Interviewer: The surface this nanobody covers is a stretch of loop and a neighbouring helix on a Nudix hydrolase domain-containing protein from Eurotiales.

The target is: MHTDKLLTFSDQFVISCGTISVDIPKQKVLLLHSHDRGVVVLPKGRKNRGESLESAAVRETIEETGYSCDLLPHMAPVKAPLSSHADQSDVPPSDGPHTEPIAVQQWVYPDGVRKLIFWFLGVADSTETPNVPVEDGEVFEARWHSFGEAGQELSFPEDRMLVEKAVEIVQTLGA

The starting nanobody is: QVQLVESGGGLVQPGRSLRLSCAASGYILSFSSTAWYRQAPGKQRELVASIRTDGIINYADSVKGRFTISRDNGKNTVYLQMNSLKPEDTAVYYCNVARGLYWGQGTQVTVSS

A model of the two together, with the target as the first chain:
Amino acid sequence: MHTDKLLTFSDQFVISCGTISVDIPKQKVLLLHSHDRGVVVLPKGRKNRGESLESAAVRETIEETGYSCDLLPHMAPVKAPLSSHADQSDVPPSDGPHTEPIAVQQWVYPDGVRKLIFWFLGVADSTETPNVPVEDGEVFEARWHSFGEAGQELSFPEDRMLVEKAVEIVQTLGA
Amino acid sequence: QVQLVESGGGLVQPGRSLRLSCAASGYILSFSSTAWYRQAPGKQRELVASIRTDGIINYADSVKGRFTISRDNGKNTVYLQMNSLKPEDTAVYYCNVARGLYWGQGTQVTVSS
């Protein structure tokens, strides 16, 4: 019977943004393989000062994978109101597609710093040649996986849940 | 609701110019690759020009040097400036976003004397 309110000041959190990016015609999802760490993850990275969440998600995907990524409009239910309906935060919008995040994830580090990760749907073309950035601090290999195989490849259960949700949303767009 | 509305087409003489506009609502164009395609009667739809989210701009060989794609993020509108128009540029011109998921209804360009 209490609201769990949590206040975190600016020196105690970071914001990251990432994408679940798909090739809809090919039914594939874009994953990052780190052979040095032995993990398979989704692309994400820190938002810069003055950058929107959406811009950060697209930029980090391009930088880490080398693939040009667009935000994908979709029909997933959201709590975010339309600006003209400010008093409808508890009623899902009934109107057309949007590009709001499909998830927010929180990590809490041992030193108490929090990472908030905003996850967006993206779309890209798996047949393009990626423009692999030079001089990144960590080496990732971007690889496309079928929707059915991606869960087995991903190293973390939350990433599997993200891909499962993304596939569900994507499959309702075309029908 | 994502909507793309093309405008600016018409009938012009060879050598003249037109500027096409594609205004978007329900979607922010800067988050997407945007492209102009055209389709002449009896032909397949072909890419004319594109701006990708990584900043790469592409043109079909037949329009390089004559056409310029641009975007005004404040108006959420993408443009195609078409100079030195030729009869073979006659087609319905379409814009799209999200890698072909959303298309406008098209605007007719006719170049003839």
């Amino acid at each position: 019977m209490h609201t769990d309110k949590l206040l975190t000041f600016s020196d105690q959190f970071v914001i990251s943004c990432g994408t679940i990016s798909v090739d809809i015609p090919k039914q594939k999802v874009l994953l990052l393989h780190s052979h040095d760490r032995g993990v398979v993850v989704l692309p994400k990275g820190r938002k810069n000062r003055g950058e929107s969440l959406e811009s950060a998600a697209v930029r980090e995907t391009i930088e880490e994978t080398g693939y040009s990524c667009d935000l994908l409009p979709h029909m997933a239910p959201v709590k975010a109101p339309l600006s003209s309906h400010a008093d409808q935060s508890d009623v899902p919008p009934s109107d057309g597609p949007h590009t709001e995040p499909i998830a927010v994830q929180q990590w809490v580090y041992p030193d108490g710093v929090r990472k908030l990760i905003f996850w967006f749907l993206g779309v890209a073309d798996s047949t393009e040649t990626p423009n692999v950035p030079v001089e990144d601090g960590e080496v990732f290999e971007a690889r496309w996986h079928s929707f059915g195989e991606a869960g087995q490849e991903l190293s973390f259960p939350e990433d599997r849940m993200l891909v499962e949700k993304a596939v569900e949303i994507v499959q309702t767009l075309g029908a | 609701q994502v909507q793309l509305v093309e405008s600016g087409g018409g009938l012009v003489q060879p050598g003249r110019s037109l500027r096409l506009s594609c205004a978007a609502s329900g979607y922010i164009l800067s988050f997407s690759s945007t492209a102009w395609y055209r389709q002449a009667p009896g032909k397949q739809r072909e890419l004319v020009a594109s701006i990708r989210t990584d900043g790469i701009i592409n043109y079909a060989d037949s329009v390089k040097g004559r056409f310029t794609i641009s975007r005004d993020n404040g108006k959420n509108t993408v443009y195609l400036q078409m100079n030195s128009l030729k009869p073979e540029d006659t087609a319905v011109y379409y814009c799209n976003v999200a890698r072909g998921l959303y298309w406008g209804q098209g605007t007719q360009v006719t170049v003839s004397s």

Where do they meet?

Designer: The binder's CDR loops gather around the target's Ser68 to Pro73, with the helix bearing Glu54 and Ile62 alongside and Glu128 nearby. Numbering is sequential along each chain, not an antibody scheme. Every structure and binding outcome here is computed rather than measured. Each round makes substitutions in the running best, initially the starting nanobody.

Interviewer: Would Ser33Leu, Thr53Val, Asp54Asn and Arg99Phe together leave binding unaffected?

Designer: No, predicted binding drops sharply, with no reliable pose. In the starting design, Ser33 hydrogen-bonds to the target's Asp70, Thr53 to its Ser68 and Cys69, and Arg99 forms salt bridges with its Asp70 and Glu128. Hydrophobic side chains cannot supply those bonds, though blame cannot be divided among the substitutions.

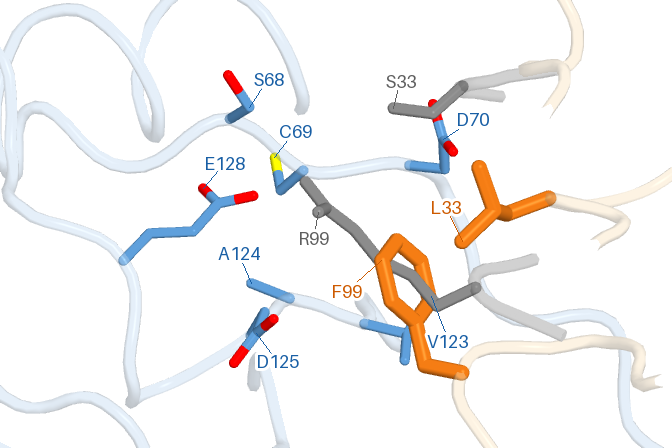
Arg99Phe and Ser33Leu near the target's Ser68, Asp70 and Glu128, with old side chains gray, new ones orange and target residues blue. Here and below, any dashes link polar atoms that lie close in one sampled model; a bond that most other predictions lack is treated as absent in the text.

Interviewer: How does Asp54Leu alone compare with the running best?

Designer: Its predicted affinity falls far short. The binder's Asp54, in CDR2, rests against the target's Ile62 and Ser68. Leucine might seem a natural partner for isoleucine, yet the variant finds no convincing placement.

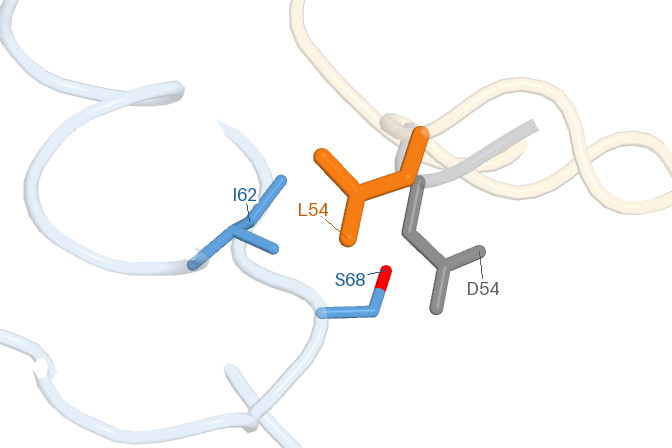
Asp54Leu laid onto the earlier pose, beside the target's Ile62 and Ser68.

Interviewer: Do Phe31Tyr, Ser33Asn, Arg99Tyr and Leu101Trp make the binder stick better?

Designer: No, modelled binding is much worse, and the pose is uncertain. Phe31 lies against the target's Glu54 and Leu71, while Leu101 only grazes the target. Losing Arg99's charge or crowding the target's Asp70 with a larger residue at 33 could be responsible, but neither is isolated.

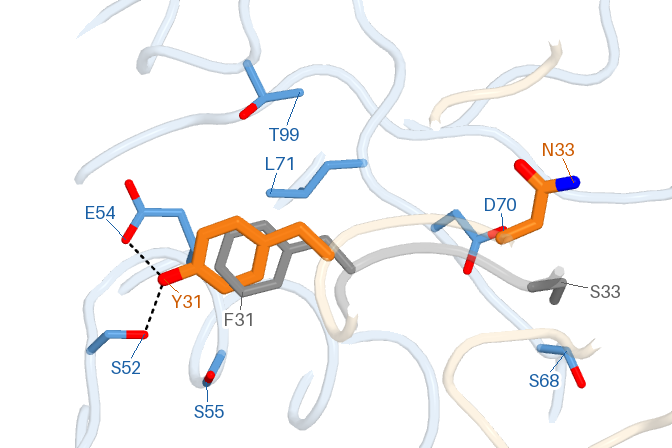
Phe31Tyr and Ser33Asn with the target's Glu54, Asp70 and Leu71.

Interviewer: Is binding better after Gly26Tyr, or not?

Designer: It's predicted to be far worse. Gly26, in CDR1, just brushes the target's Pro97, and with tyrosine no dependable complex emerges. Glycine allows backbone shapes that other residues resist, so the loop may need that freedom.

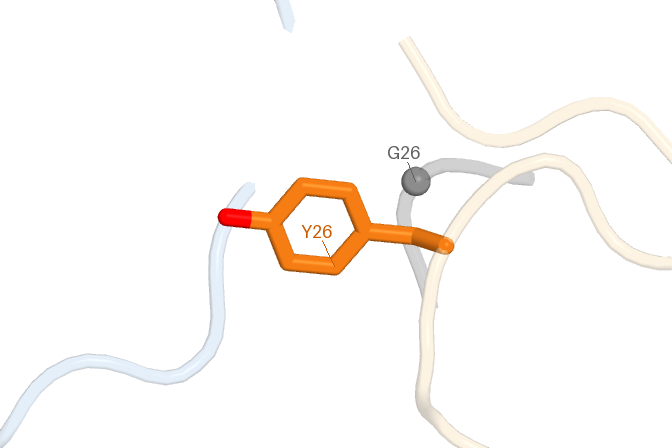
Gly26Tyr laid onto the earlier pose, with no target residue close enough to be drawn.

Interviewer: Estimate whether Gly26Phe improves, impairs or maintains binding.

Designer: It likely impairs it severely. Phenylalanine also leaves the pose unsettled, so tyrosine's hydroxyl is probably not the problem. Either ring bulk or the loss of glycine would fit both results.

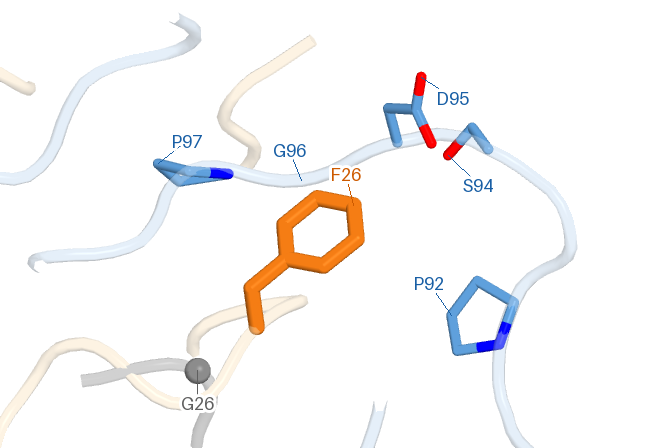
Gly26Phe near the target's Asp95, Gly96 and Pro97.

Interviewer: Is it true that Phe31Gln, Asp54Pro, Ala98Gln and Leu101Phe would leave binding unchanged?

Designer: No, computed binding falls steeply, without a trustworthy pose. Glutamine puts a polar group where Phe31 meets the target's Leu71, proline constrains CDR2, and Ala98 and Leu101, both in faint contact, grow larger. Any of these could contribute.

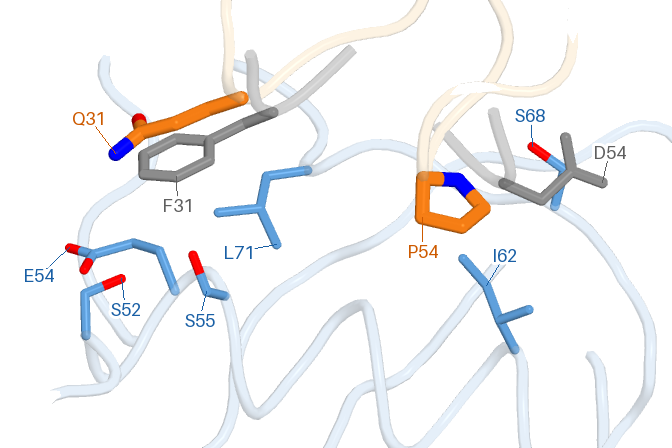
Phe31Gln and Asp54Pro with the target's Glu54, Ile62, Ser68 and Leu71.

Interviewer: How does Asp54Asn by itself compare with the running best?

Designer: It falls well short in predicted affinity, and cannot be placed with confidence. Asparagine keeps roughly aspartate's shape but lacks its charge. Since leucine also fares badly, the carboxylate may matter, although Asp54's contacts with the target's Ile62 and Ser68 do not show why.

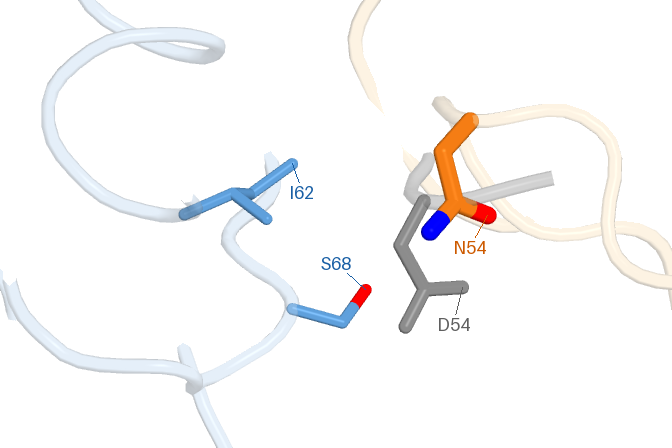
Asp54Asn laid onto the earlier pose, next to the target's Ile62 and Ser68.

Interviewer: Does Arg52Leu strengthen the binder's hold?

Designer: No, it is expected to weaken it greatly. Arg52, in CDR2, leans on the target's Ser68 and forms a salt bridge with its Glu128. Leucine has neither the reach nor the charge, which plausibly explains why no clear pose remains.

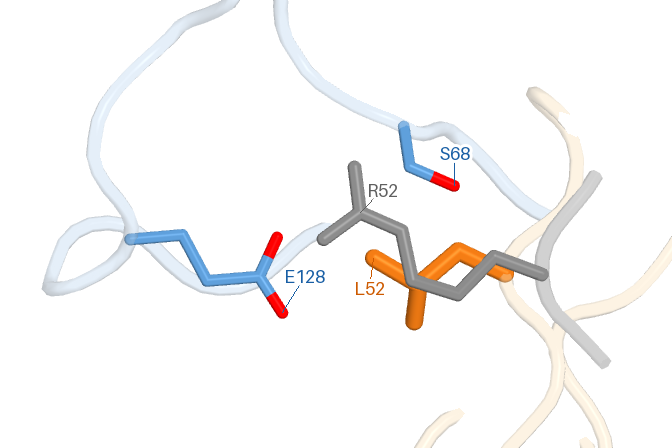
Arg52Leu with the target's Ser68 and Glu128.

Interviewer: Is binding better after Phe31Leu?

Designer: Better, yes, in the prediction, and this becomes the running best. Leu31 keeps phenylalanine's contacts with the target's Glu54 and Leu71, including the backbone hydrogen bond to Leu71, and adds packing against its Ser55 and Val58. A branched side chain may fit this helix better than a flat ring. Elsewhere, the binder's Val2 and Tyr102 gain hydrogen bonds to the backbone of the target's Pro97 and Pro73 respectively, while Asp54 loses touch with the target's Ile62.

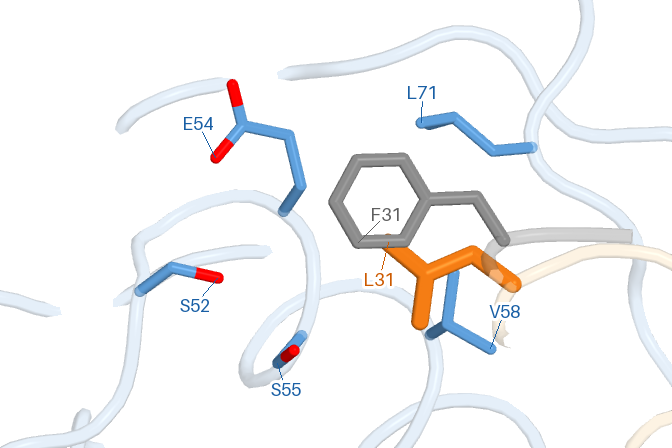
Phe31Leu among the target's Glu54, Ser55, Val58 and Leu71.

Interviewer: What is your estimate for Tyr102Asp?

Designer: It likely impairs binding badly. Tyr102, in CDR3, packs against the target's Pro73 and Pro97 and hydrogen-bonds to Pro73's backbone. Aspartate makes no lasting contact, and the binder's Ser32 loses its hydrogen bond to the target's Asp70. A short, charged side chain seems ill suited to these nonpolar rings.

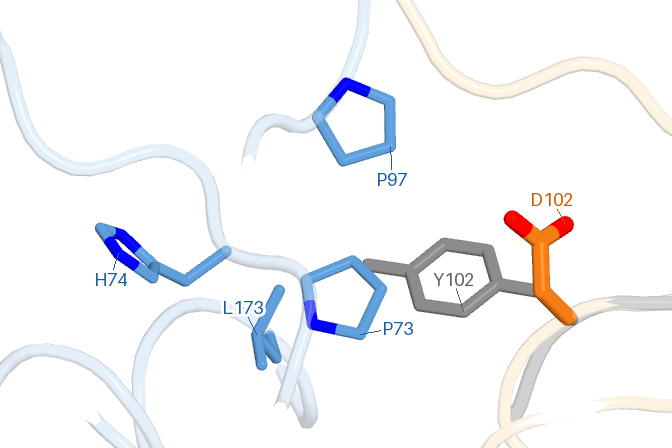
Tyr102Asp near the target's Pro73 and Pro97.

Interviewer: Would Leu31Arg, Ser33Gln, Thr53Ile and Asp54Pro leave binding as it is?

Designer: No, predicted binding plunges, and no pose is credible. Arginine brings charge to Leu31's place by the target's Val58 and Leu71. Ser33 and Thr53 lose the hydroxyls that bond to the target's Ser68 to Asp70 stretch, and Asp54 is replaced too. Their separate effects are unknown.

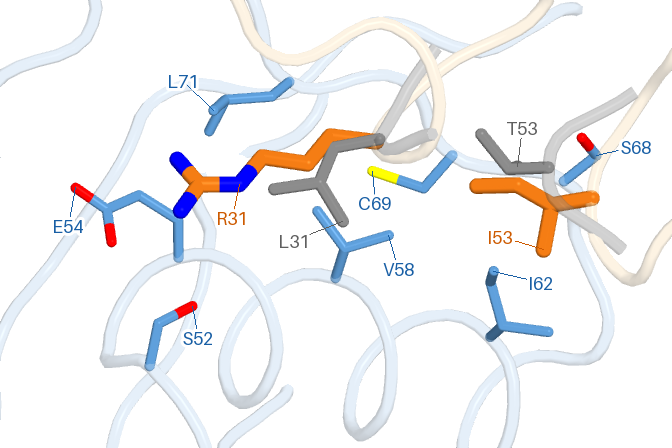
Leu31Arg and Thr53Ile laid onto the earlier pose, with the target's Val58, Ser68, Cys69 and Leu71.

Interviewer: How does Ala98Val compare with the running best?

Designer: It outperforms it in predicted affinity and is carried forward. Ala98, in CDR3, only skims the target's Asp70, Leu72, Pro73 and Val123. Valine packs against Pro73, probably filling a small gap. The binder's Arg99 also gains contact with the target's Ala124, though it loses a hydrogen bond to Ser68, and the binder's Val2 lets go of the target's Pro97.

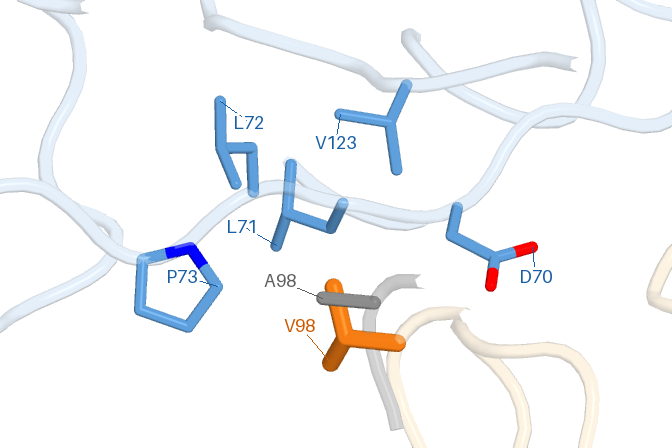
Ala98Val with the target's Asp70, Leu72, Pro73 and Val123.

Interviewer: Does Leu31Gln make the binder stick better?

Designer: No, modelled binding is far worse. Glutamine keeps the contacts with the target's Glu54, Val58 and Leu71, and even hydrogen-bonds to its Ser55, so the contacts do not explain the drop. Perhaps shielding a long polar side chain from water costs more than that bond repays.

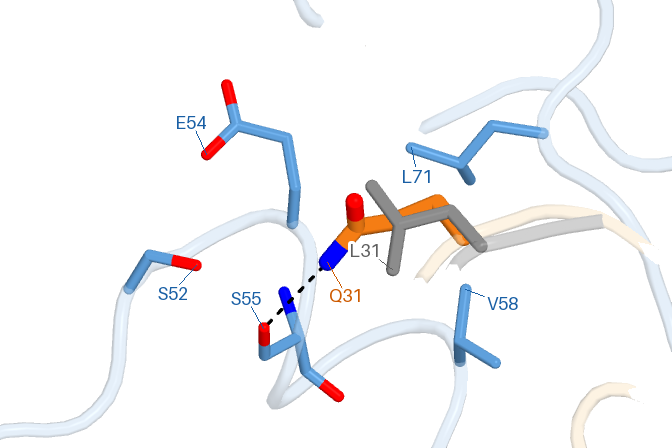
Leu31Gln among the target's Glu54, Ser55, Val58 and Leu71.

Interviewer: Is binding better after Ser30Glu, Leu31Thr, Ser32Gly and Tyr102Ile, or not?

Designer: It's predicted to be better, and the whole set joins the running best. Ser30 has no stable contact, whereas Glu30 hydrogen-bonds to the target's Ser55. Thr31 gives up Ser55 but keeps the target's Glu54, Val58 and Leu71, with the backbone bond intact. Gly32 loses serine's hydrogen bond to the target's Asp70, and Ile102 only grazes its Pro73. Meanwhile the binder's Ile28 gains packing on the target's Glu54, and Thr53 on its Asp70. CDR1 may sit better against the helix, but no single substitution can claim the gain.

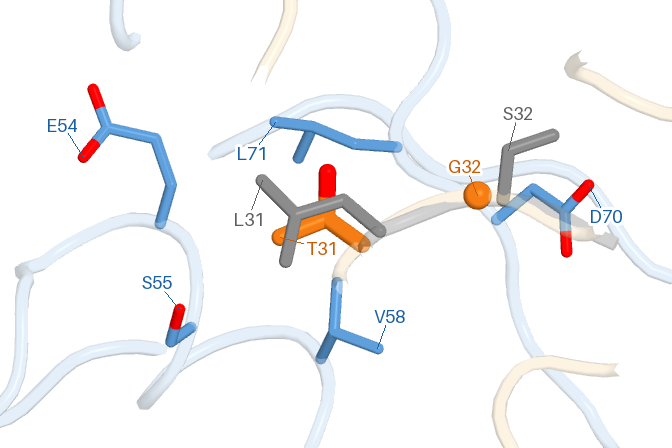
Leu31Thr and Ser32Gly with the target's Glu54, Val58, Asp70 and Leu71.

Interviewer: Would you expect Leu101Pro to improve, impair or maintain binding?

Designer: It likely impairs it greatly. Leu101 lightly touches the target's Leu72 and Pro73, and proline loses even that. The binder's Arg99 also stops packing against the target's Asp70 and Ala124, suggesting that proline distorts CDR3.

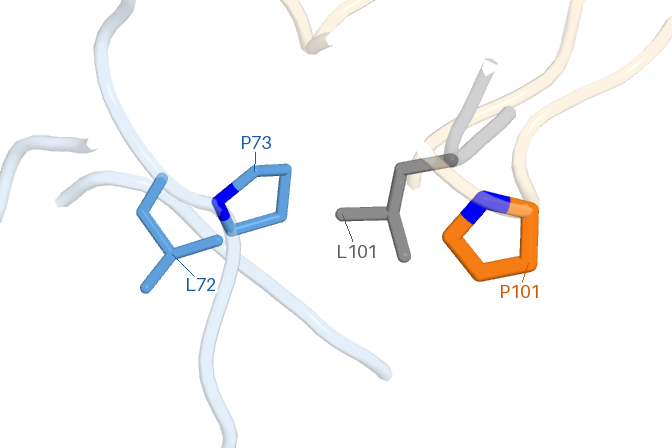
Leu101Pro beside the target's Leu72 and Pro73.

Interviewer: Is it true that Gly26Asp, Tyr27Leu, Thr53Ser and Ile102Thr would have no effect?

Designer: No, computed binding drops heavily, and the placement becomes unreliable. Tyr27 hydrogen-bonds to the backbone of the target's Leu71 and packs on its Pro73 and Thr99. Leucine cannot make that side-chain bond. Serine keeps Thr53's hydroxyl but lacks a methyl that may aid packing against the target's Val58. With Gly26 and Ile102 also changed, the cause stays open.

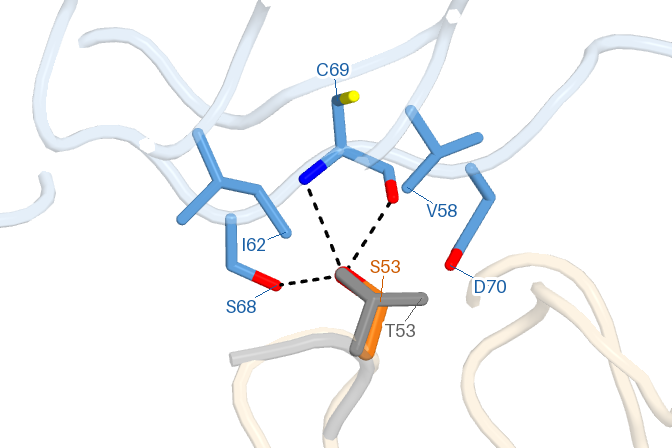
Thr53Ser with the target's Val58, Ser68, Cys69 and Asp70.

Interviewer: How does a variant with Tyr27Phe, Ile28Lys, Ser33Tyr and Arg99Lys compare?

Designer: Its predicted affinity is far below the running best's, with no firm pose. Phenylalanine lacks Tyr27's hydroxyl, lysine changes Ile28's contact with the target's Glu54, and tyrosine is bulky for Ser33's place at its Asp70. Lys99 keeps the charge but may not span the target's Asp70 and Glu128 as arginine does. None of this is tested separately.

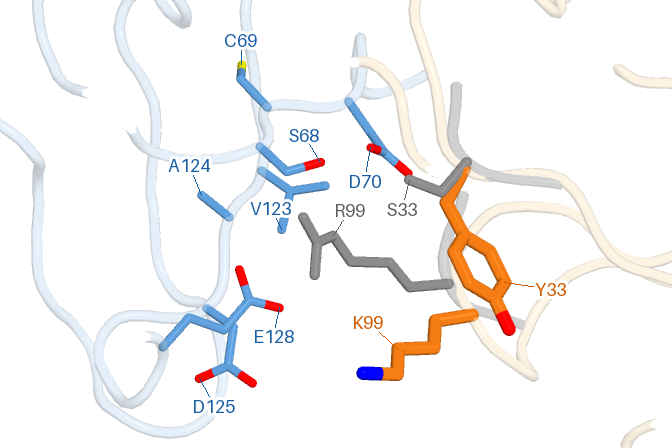
Arg99Lys and Ser33Tyr laid onto the earlier pose, near the target's Ser68, Asp70 and Glu128.

Interviewer: Does Thr31Val help the binder stick?

Designer: No, predicted binding stays roughly where it is, so threonine remains. Valine has nearly the same shape, keeps the contacts with the target's Glu54, Val58 and Leu71, and adds its Ser55. Compact, branched shape appears to matter more here than the hydroxyl.

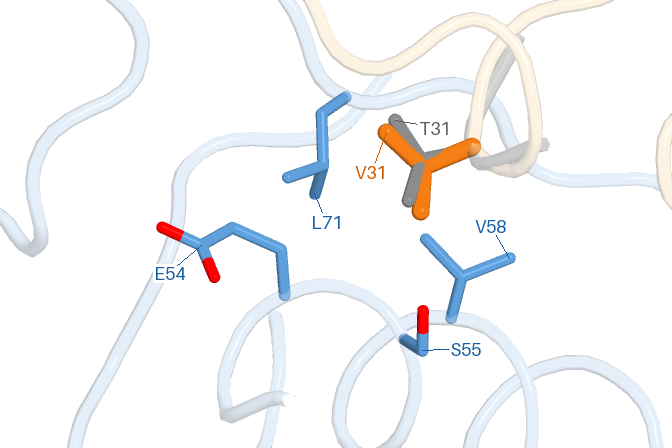
Thr31Val among the target's Glu54, Ser55, Val58 and Leu71.

Interviewer: Which design is best overall?

Designer: The one carrying Ser30Glu, Phe31Thr, Ser32Gly, Ala98Val and Tyr102Ile. It has a confidently modelled interface and is predicted to bind far better than the start.

Its sequence is: QVQLVESGGGLVQPGRSLRLSCAASGYILETGSTAWYRQAPGKQRELVASIRTDGIINYADSVKGRFTISRDNGKNTVYLQMNSLKPEDTAVYYCNVVRGLIWGQGTQVTVSS

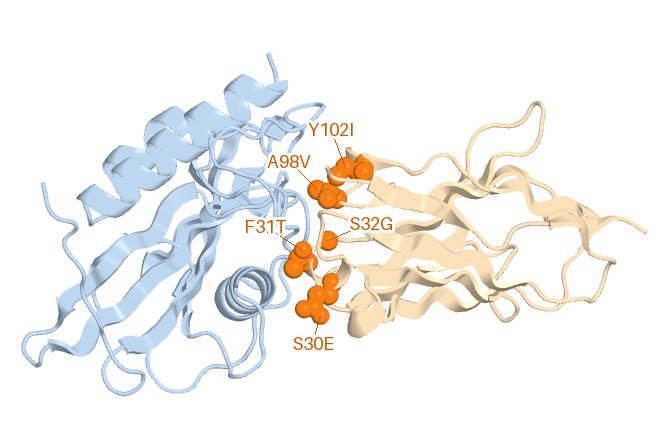
The whole final complex, with the target pale blue, the binder pale orange and side chains that differ from the start as orange spheres.

Interviewer: What does this target want from a binder?

Designer: The predictions favor a polar core around the target's Ser68 to Asp70, with close packing on either side. The binder's Ser33 and Thr53 supply hydroxyls, Arg52 pairs with the target's Glu128, and Arg99 with both its Asp70 and Glu128. Tyr27 and the backbone at 31 hold the target's Leu71. Of these core side chains, only Arg52 is tested alone, so the case for the others rests on contacts and combined substitutions.

At the edges, the predictions favor a branched, uncharged side chain at binder position 31 against the helix, and valine at 98 against the target's Pro73. Glu30, reaching the target's Ser55, has support only as part of a set. They also favor keeping the binder's Asp54, and avoiding aromatic rings at 26, glutamine at 31, proline at 101 and aspartate at 102. Positions that hardly touch the target, such as 26 and 101, can still matter greatly, possibly by shaping the loops that do.